# Reading a nanobody's interface with YlxQ

The target is the putative ribosomal protein YlxQ from Eubacteriales.

Target sequence: MENRKKVQSMIGMAYKAGRVISGEDPVRFALKKNNIKLLIIAEDASENTKKRFINSAVYYHIPYFIYMTKEELSISLGQKIRSIAGITDEGFSDYLISLLNKY

Starting nanobody, numbered sequentially rather than by an antibody scheme: DVQLVESGGGLVQPGGSLRLSCAASGFTSSIKAMGWFRQAPGKEREFIGAIVLALDDTFYAVSVKGRFTISRDNSKNTLYLQMNSLRPEDTAVYYCAAQNRTGGFYANFFDYWGQGTLVTVSS

Nothing here is measured: all structures and effects on binding are computed predictions.

## Side chains of CDR2 and CDR3

Q: Does V52R cost the binder anything in binding to the target?

A: Yes, much of its predicted binding is lost. Binder V52, in CDR2, only grazes target Y64, and with arginine there the mutant cannot be placed reliably. A long, charged side chain probably lacks room. The starting design remains the parent, the best design so far, on which each swap is made.

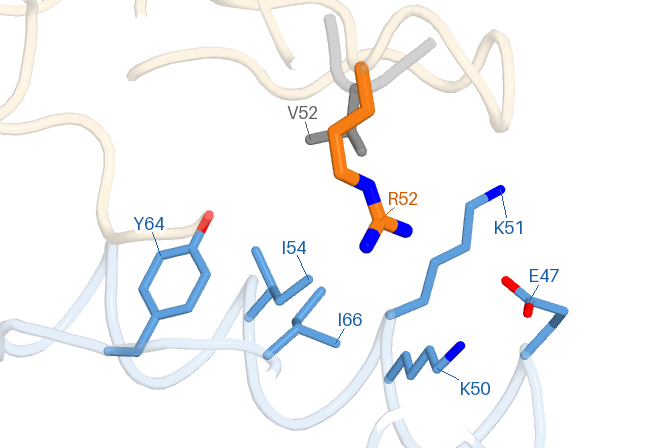
V52R, with the old side chain in gray, the new one in orange, and target residues including I54, Y64 and I66 in blue. Only one of the repeated predictions is pictured each time, with dashes for its possible hydrogen bonds; a bond that most other predictions lack is treated as absent in the text.

Q: Is complex formation favoured or disfavoured by T102I?

A: Strongly disfavoured, the prediction says. Binder T102, in CDR3, lies against target Y64 and I66, and its backbone hydrogen-bonds to that of I66. The mutant has no dependable binding position, suggesting that isoleucine is too bulky or too nonpolar here.

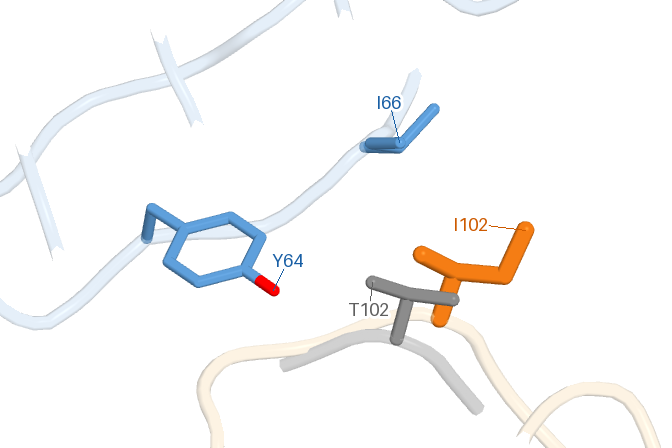
T102I beside target Y64 and I66.

Q: What happens to affinity when F109G is introduced into the binder?

A: Predicted affinity falls sharply. Binder F109, in CDR3, rests on target F65, I97 and N101. Glycine leaves no side chain to cover this largely hydrophobic patch, which may be why no convincing complex emerges.

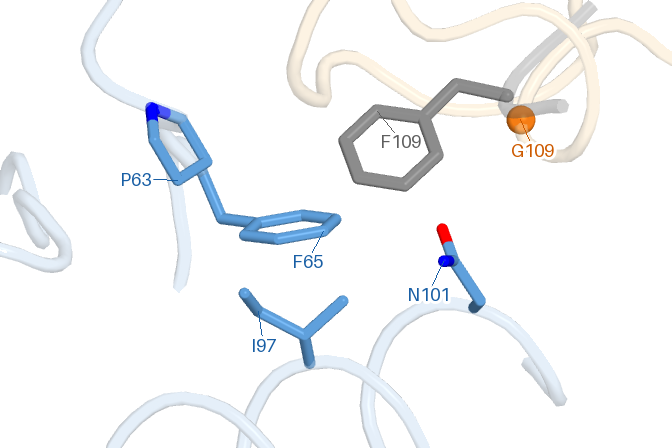
F109G with target P63, F65, I97 and N101.

Q: Is it true that F59N would leave binding unaffected?

A: No, modelled binding drops steeply. The ring of binder F59, in CDR2, lies across K51, I54 and N55 of a target helix. Small, polar asparagine presumably cannot replace that broad surface, and the mutant's placement is uncertain.

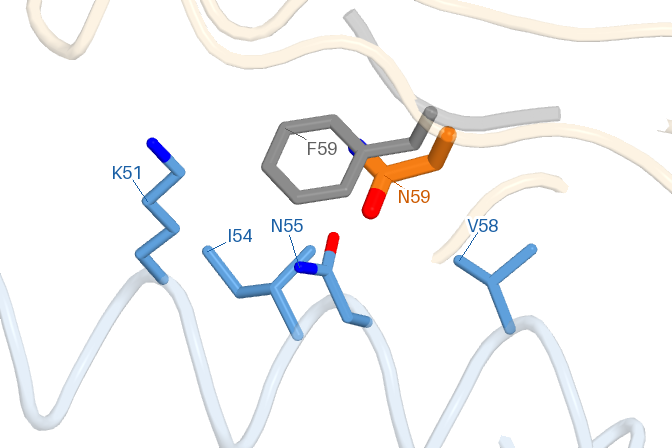
F59N with target K51, I54, N55 and V58.

Q: Does R101I hurt or help binding?

A: It hurts predicted binding badly. Binder R101, in CDR3, leans on target Y103 and hydrogen-bonds to its backbone. Isoleucine's side chain is shorter and cannot donate a hydrogen bond, and the mutant finds no clear way to dock.

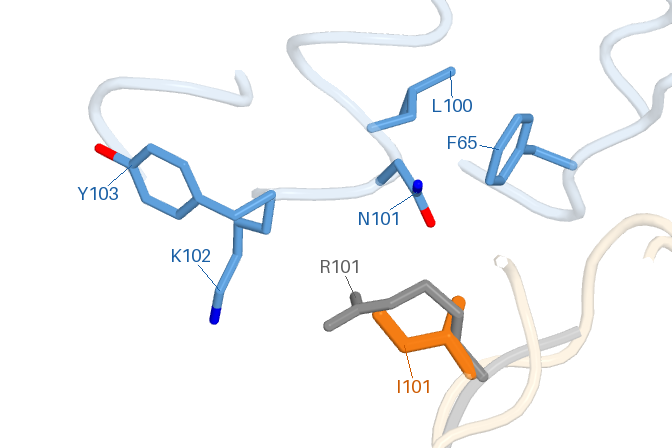
R101I near target F65, N101 and Y103.

Q: If we make R101Y, do we lose affinity?

A: Yes, computed affinity falls a long way, again without a trustworthy complex. Tyrosine can both pack and hydrogen-bond, yet it does not stand in for arginine at target Y103. Both swaps point to a need for arginine's reach, flexibility or charge, so the parent keeps R101.

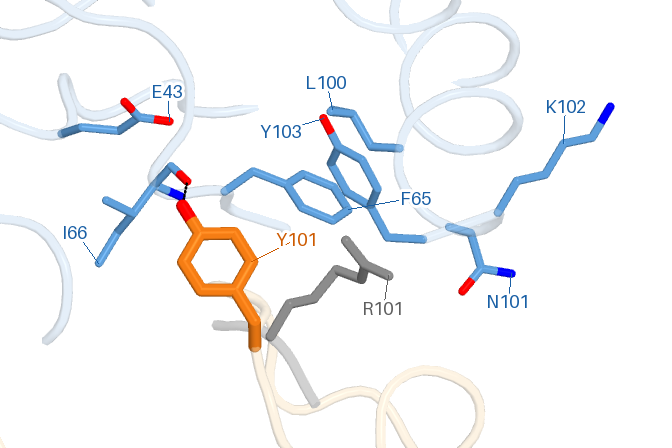
R101Y near target F65, I66, N101 and Y103.

## The aromatic contacts and the middle of CDR3

Q: Does Y106F cost us anything in binding?

A: No, it brings a large predicted gain. Binder Y106, in CDR3, contacts target loop residues I62 and P63 and hydrogen-bonds to the backbone of H61. Phenylalanine gives up that bond and nestles against H61, I62 and P63. The hydroxyl's bond may not repay the cost of taking it out of water. This mutant becomes the parent.

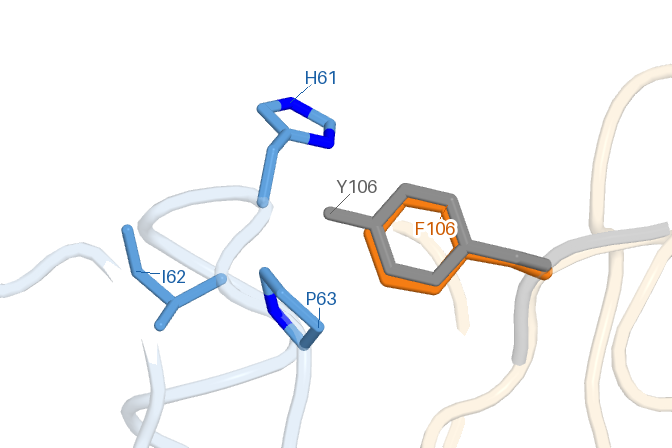
Y106F beside target H61, I62 and P63.

Q: Is complex formation favoured or disfavoured by F59M?

A: Heavily disfavoured in the prediction. Binder F59 covers target K51, I54 and N55, whereas the methionine mutant cannot be positioned with any certainty. Hydrophobicity alone seems insufficient, and the flat, rigid ring probably matters.

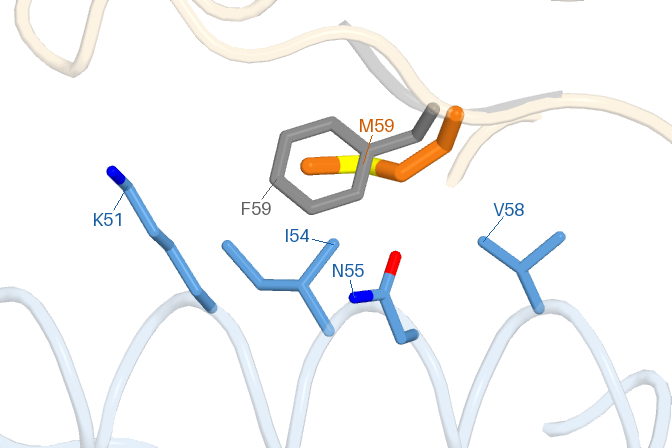
F59M with target K51, I54, N55 and V58.

Q: What happens to affinity when G103A is introduced?

A: Predicted affinity rises. Binder G103, in CDR3, hydrogen-bonds through its backbone to target Y64. Alanine keeps that bond and also touches target F65. The added methyl group appears to outweigh a loss of packing between binder R101 and target N101. The parent now carries Y106F and G103A.

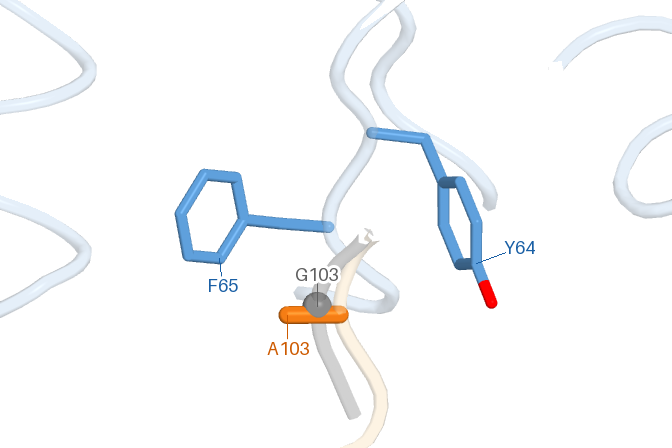
G103A beside target Y64 and F65.

Q: Is it true that A103K would leave binding unaffected?

A: No, computed binding drops greatly. Lysine retains alanine's contacts with target Y64 and F65 and adds a hydrogen bond to target N101. However, binder R101 loses its own bond to that asparagine and its contact with target F65. Lysine may be displacing the arginine, so that a new bond comes at a neighbour's expense. A103 stays.

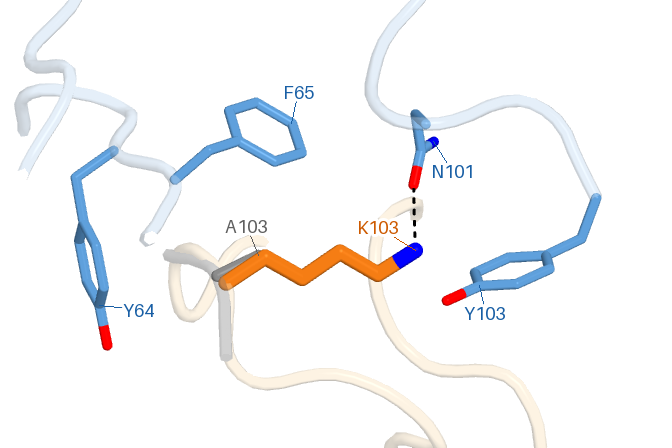
A103K with target Y64, F65, N101 and Y103.

Q: Does F109S hurt or help binding?

A: It severely hurts modelled binding. In this parent, binder F109 spans target P63, F65, I97 and N101, while serine makes no lasting contact. Binder R101 and N108 also lose their hydrogen bonds to target N101, and R101 leaves target F65. The ring, missing in F109G too, may brace the surrounding loop.

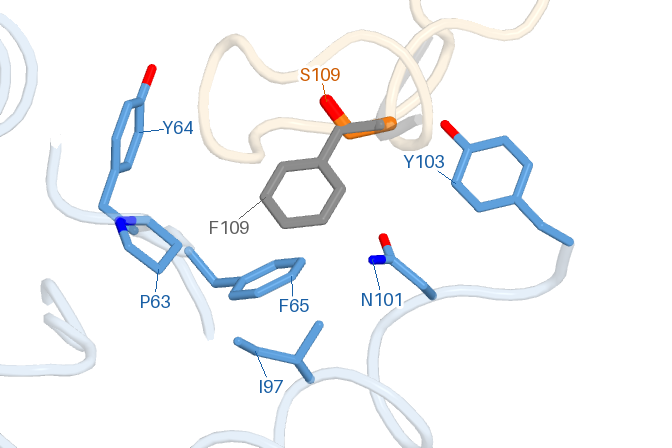
F109S with target P63, F65, I97 and N101.

Q: If we make F105R, do we lose affinity?

A: Yes, the expected loss is large. Binder F105, in CDR3, sits on I54 and V58 of the target helix, and the mutant yields no reliable complex. Those nonpolar side chains are probably poor company for arginine's charge.

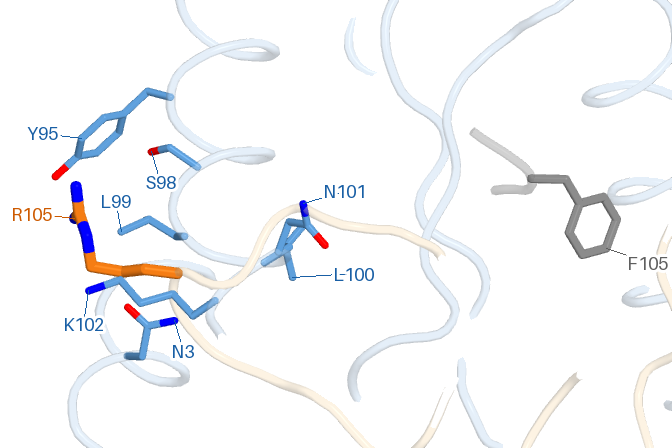
F105R laid onto the parent's pose, with target residues including Y95, S98, L99 and K102.

## Around the target's I54, Y64 and I66

Q: Does V52L cost us anything in binding?

A: Yes, predicted binding is plainly weaker. Valine and leucine alike only brush target I54, but in the mutant, binder L55 loses contact with target K51. Taken with V52R, this suggests that extra bulk at position 52 disturbs the fit of CDR2.

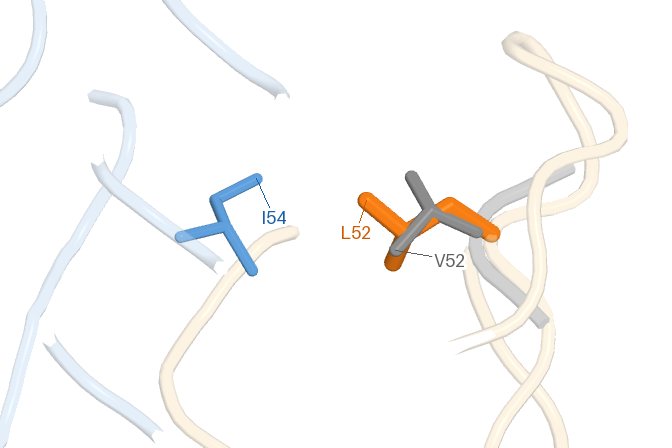
V52L near target I54.

Q: Is complex formation favoured or disfavoured by G104M?

A: It is predicted to be strongly disfavoured. Binder G104, in CDR3, hydrogen-bonds backbone to backbone with target Y64, and the mutant has no well-defined placement. Such a close approach to a strand may leave no room for a side chain, or may need a backbone shape that glycine adopts most easily.

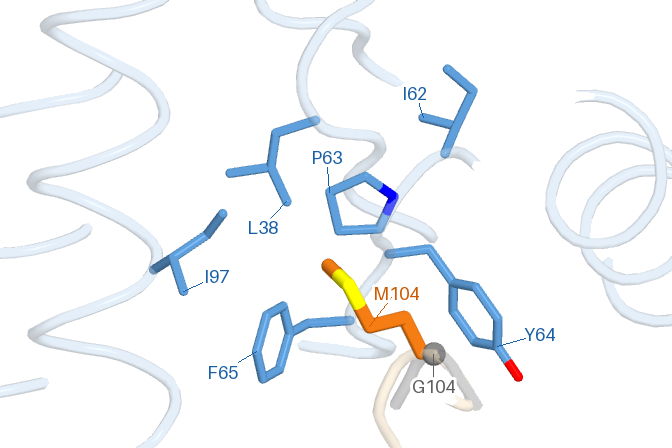
G104M laid onto the parent's pose, with target residues including P63, Y64 and F65.

Q: What happens to affinity when T102D is introduced?

A: Computed affinity rises. Like threonine, aspartate rests against target I66 and shares a backbone hydrogen bond with it. Next door, binder R101 regains its packing against target N101, so the short acidic side chain may help by positioning the arginine or the loop. T102D joins Y106F and G103A in the parent.

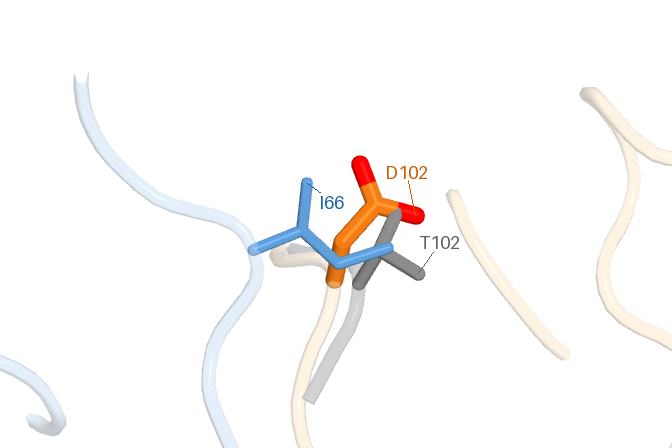
T102D beside target I66.

Q: Is it true that D102L would leave binding unaffected?

A: No, predicted binding drops sharply. Leucine keeps both the backbone bond and the packing with target I66, so the contacts do not explain the loss. Alongside T102I, it suggests that this position prefers short, polar side chains to larger hydrophobic ones. D102 stays.

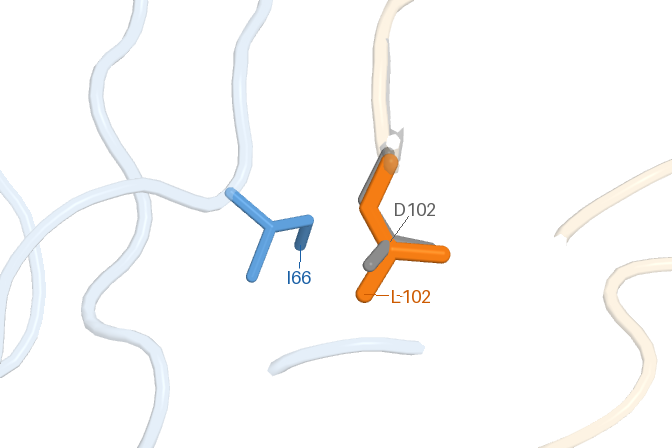
D102L beside target I66.

## CDR2 along the target's helix

Q: Does F59L hurt or help binding?

A: It hurts modelled binding greatly. Leucine still meets target I54 and N55 but trades K51 for V58. Binder D57 also loses its salt bridge to target K51, and binder F105 comes away from target I54. Since asparagine and methionine fare badly too, the phenylalanine ring may organize this whole patch.

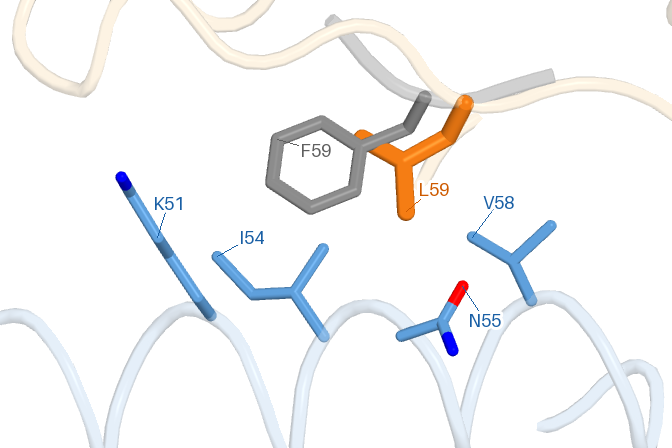
F59L with target K51, I54, N55 and V58.

Q: If we make D57A, do we lose affinity?

A: Yes, predicted affinity falls steeply. Binder D57, in CDR2, lies against target K51 and forms a salt bridge with it. Alanine has no charge to offer, and the mutant's docking becomes uncertain, so that pairing probably helps anchor the loop.

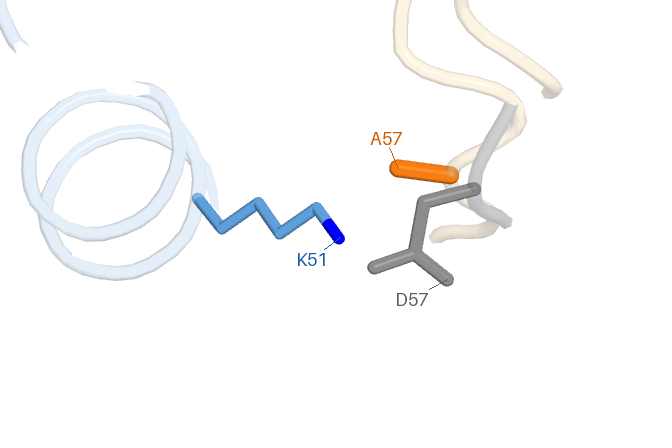
D57A laid onto the parent's pose, with target K51.

Q: Does L55G cost us anything in binding?

A: Yes, the computed cost is heavy. Binder L55, in CDR2, sits among target E47, K50 and K51, whereas glycine holds no consistent contact and the binder shifts on the target. Charged side chains have nonpolar stems, and leucine probably steadies the binder by resting on them.

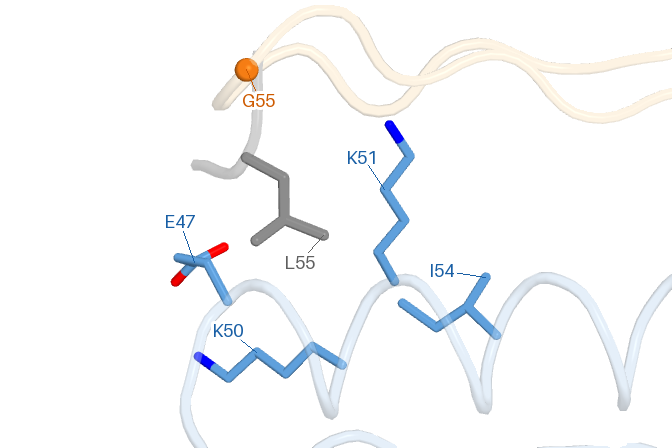
L55G with target E47, K50, K51 and I54.

## The whole interface

The best design carries T102D, G103A and Y106F. It is predicted to bind far better than the starting nanobody, and its interface is modelled with confidence.

Final sequence: DVQLVESGGGLVQPGGSLRLSCAASGFTSSIKAMGWFRQAPGKEREFIGAIVLALDDTFYAVSVKGRFTISRDNSKNTLYLQMNSLRPEDTAVYYCAAQNRDAGFFANFFDYWGQGTLVTVSS

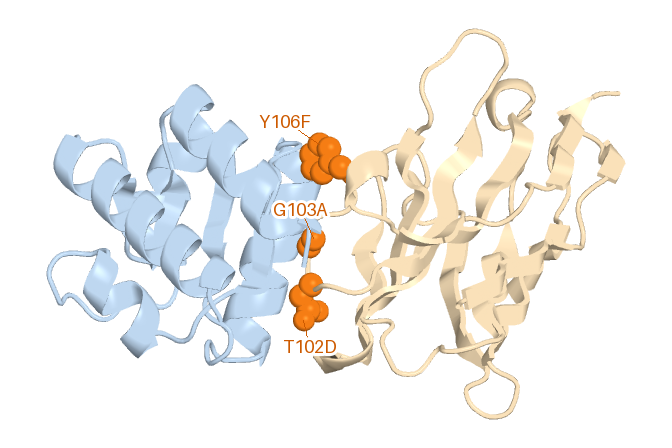
The final complex, with the target in pale blue, the binder in pale orange and the side chains that differ from the start as orange spheres.

Along the target strand from Y64 to I66, the predictions favour backbone hydrogen bonds from small CDR3 residues: aspartate at binder position 102, alanine at 103 and glycine at 104. Around these they favour phenylalanines, with binder F105 on target I54 and V58, F106 on the target's H61 to P63 loop, and F109 on the patch around target F65 and I97. Binder position 101 does best with arginine, which hydrogen-bonds to target N101 in the final design.

On the target helix, they favour a hydrophobic leucine at binder position 55, an acidic aspartate at 57 to pair with target K51, and a phenylalanine ring at 59, with a compact valine nearby at 52.

They argue against replacing the contacting rings with non-aromatic residues, enlarging position 52, trimming 55 or 57, putting isoleucine or tyrosine at 101, and adding long or bulky side chains at 102 to 104.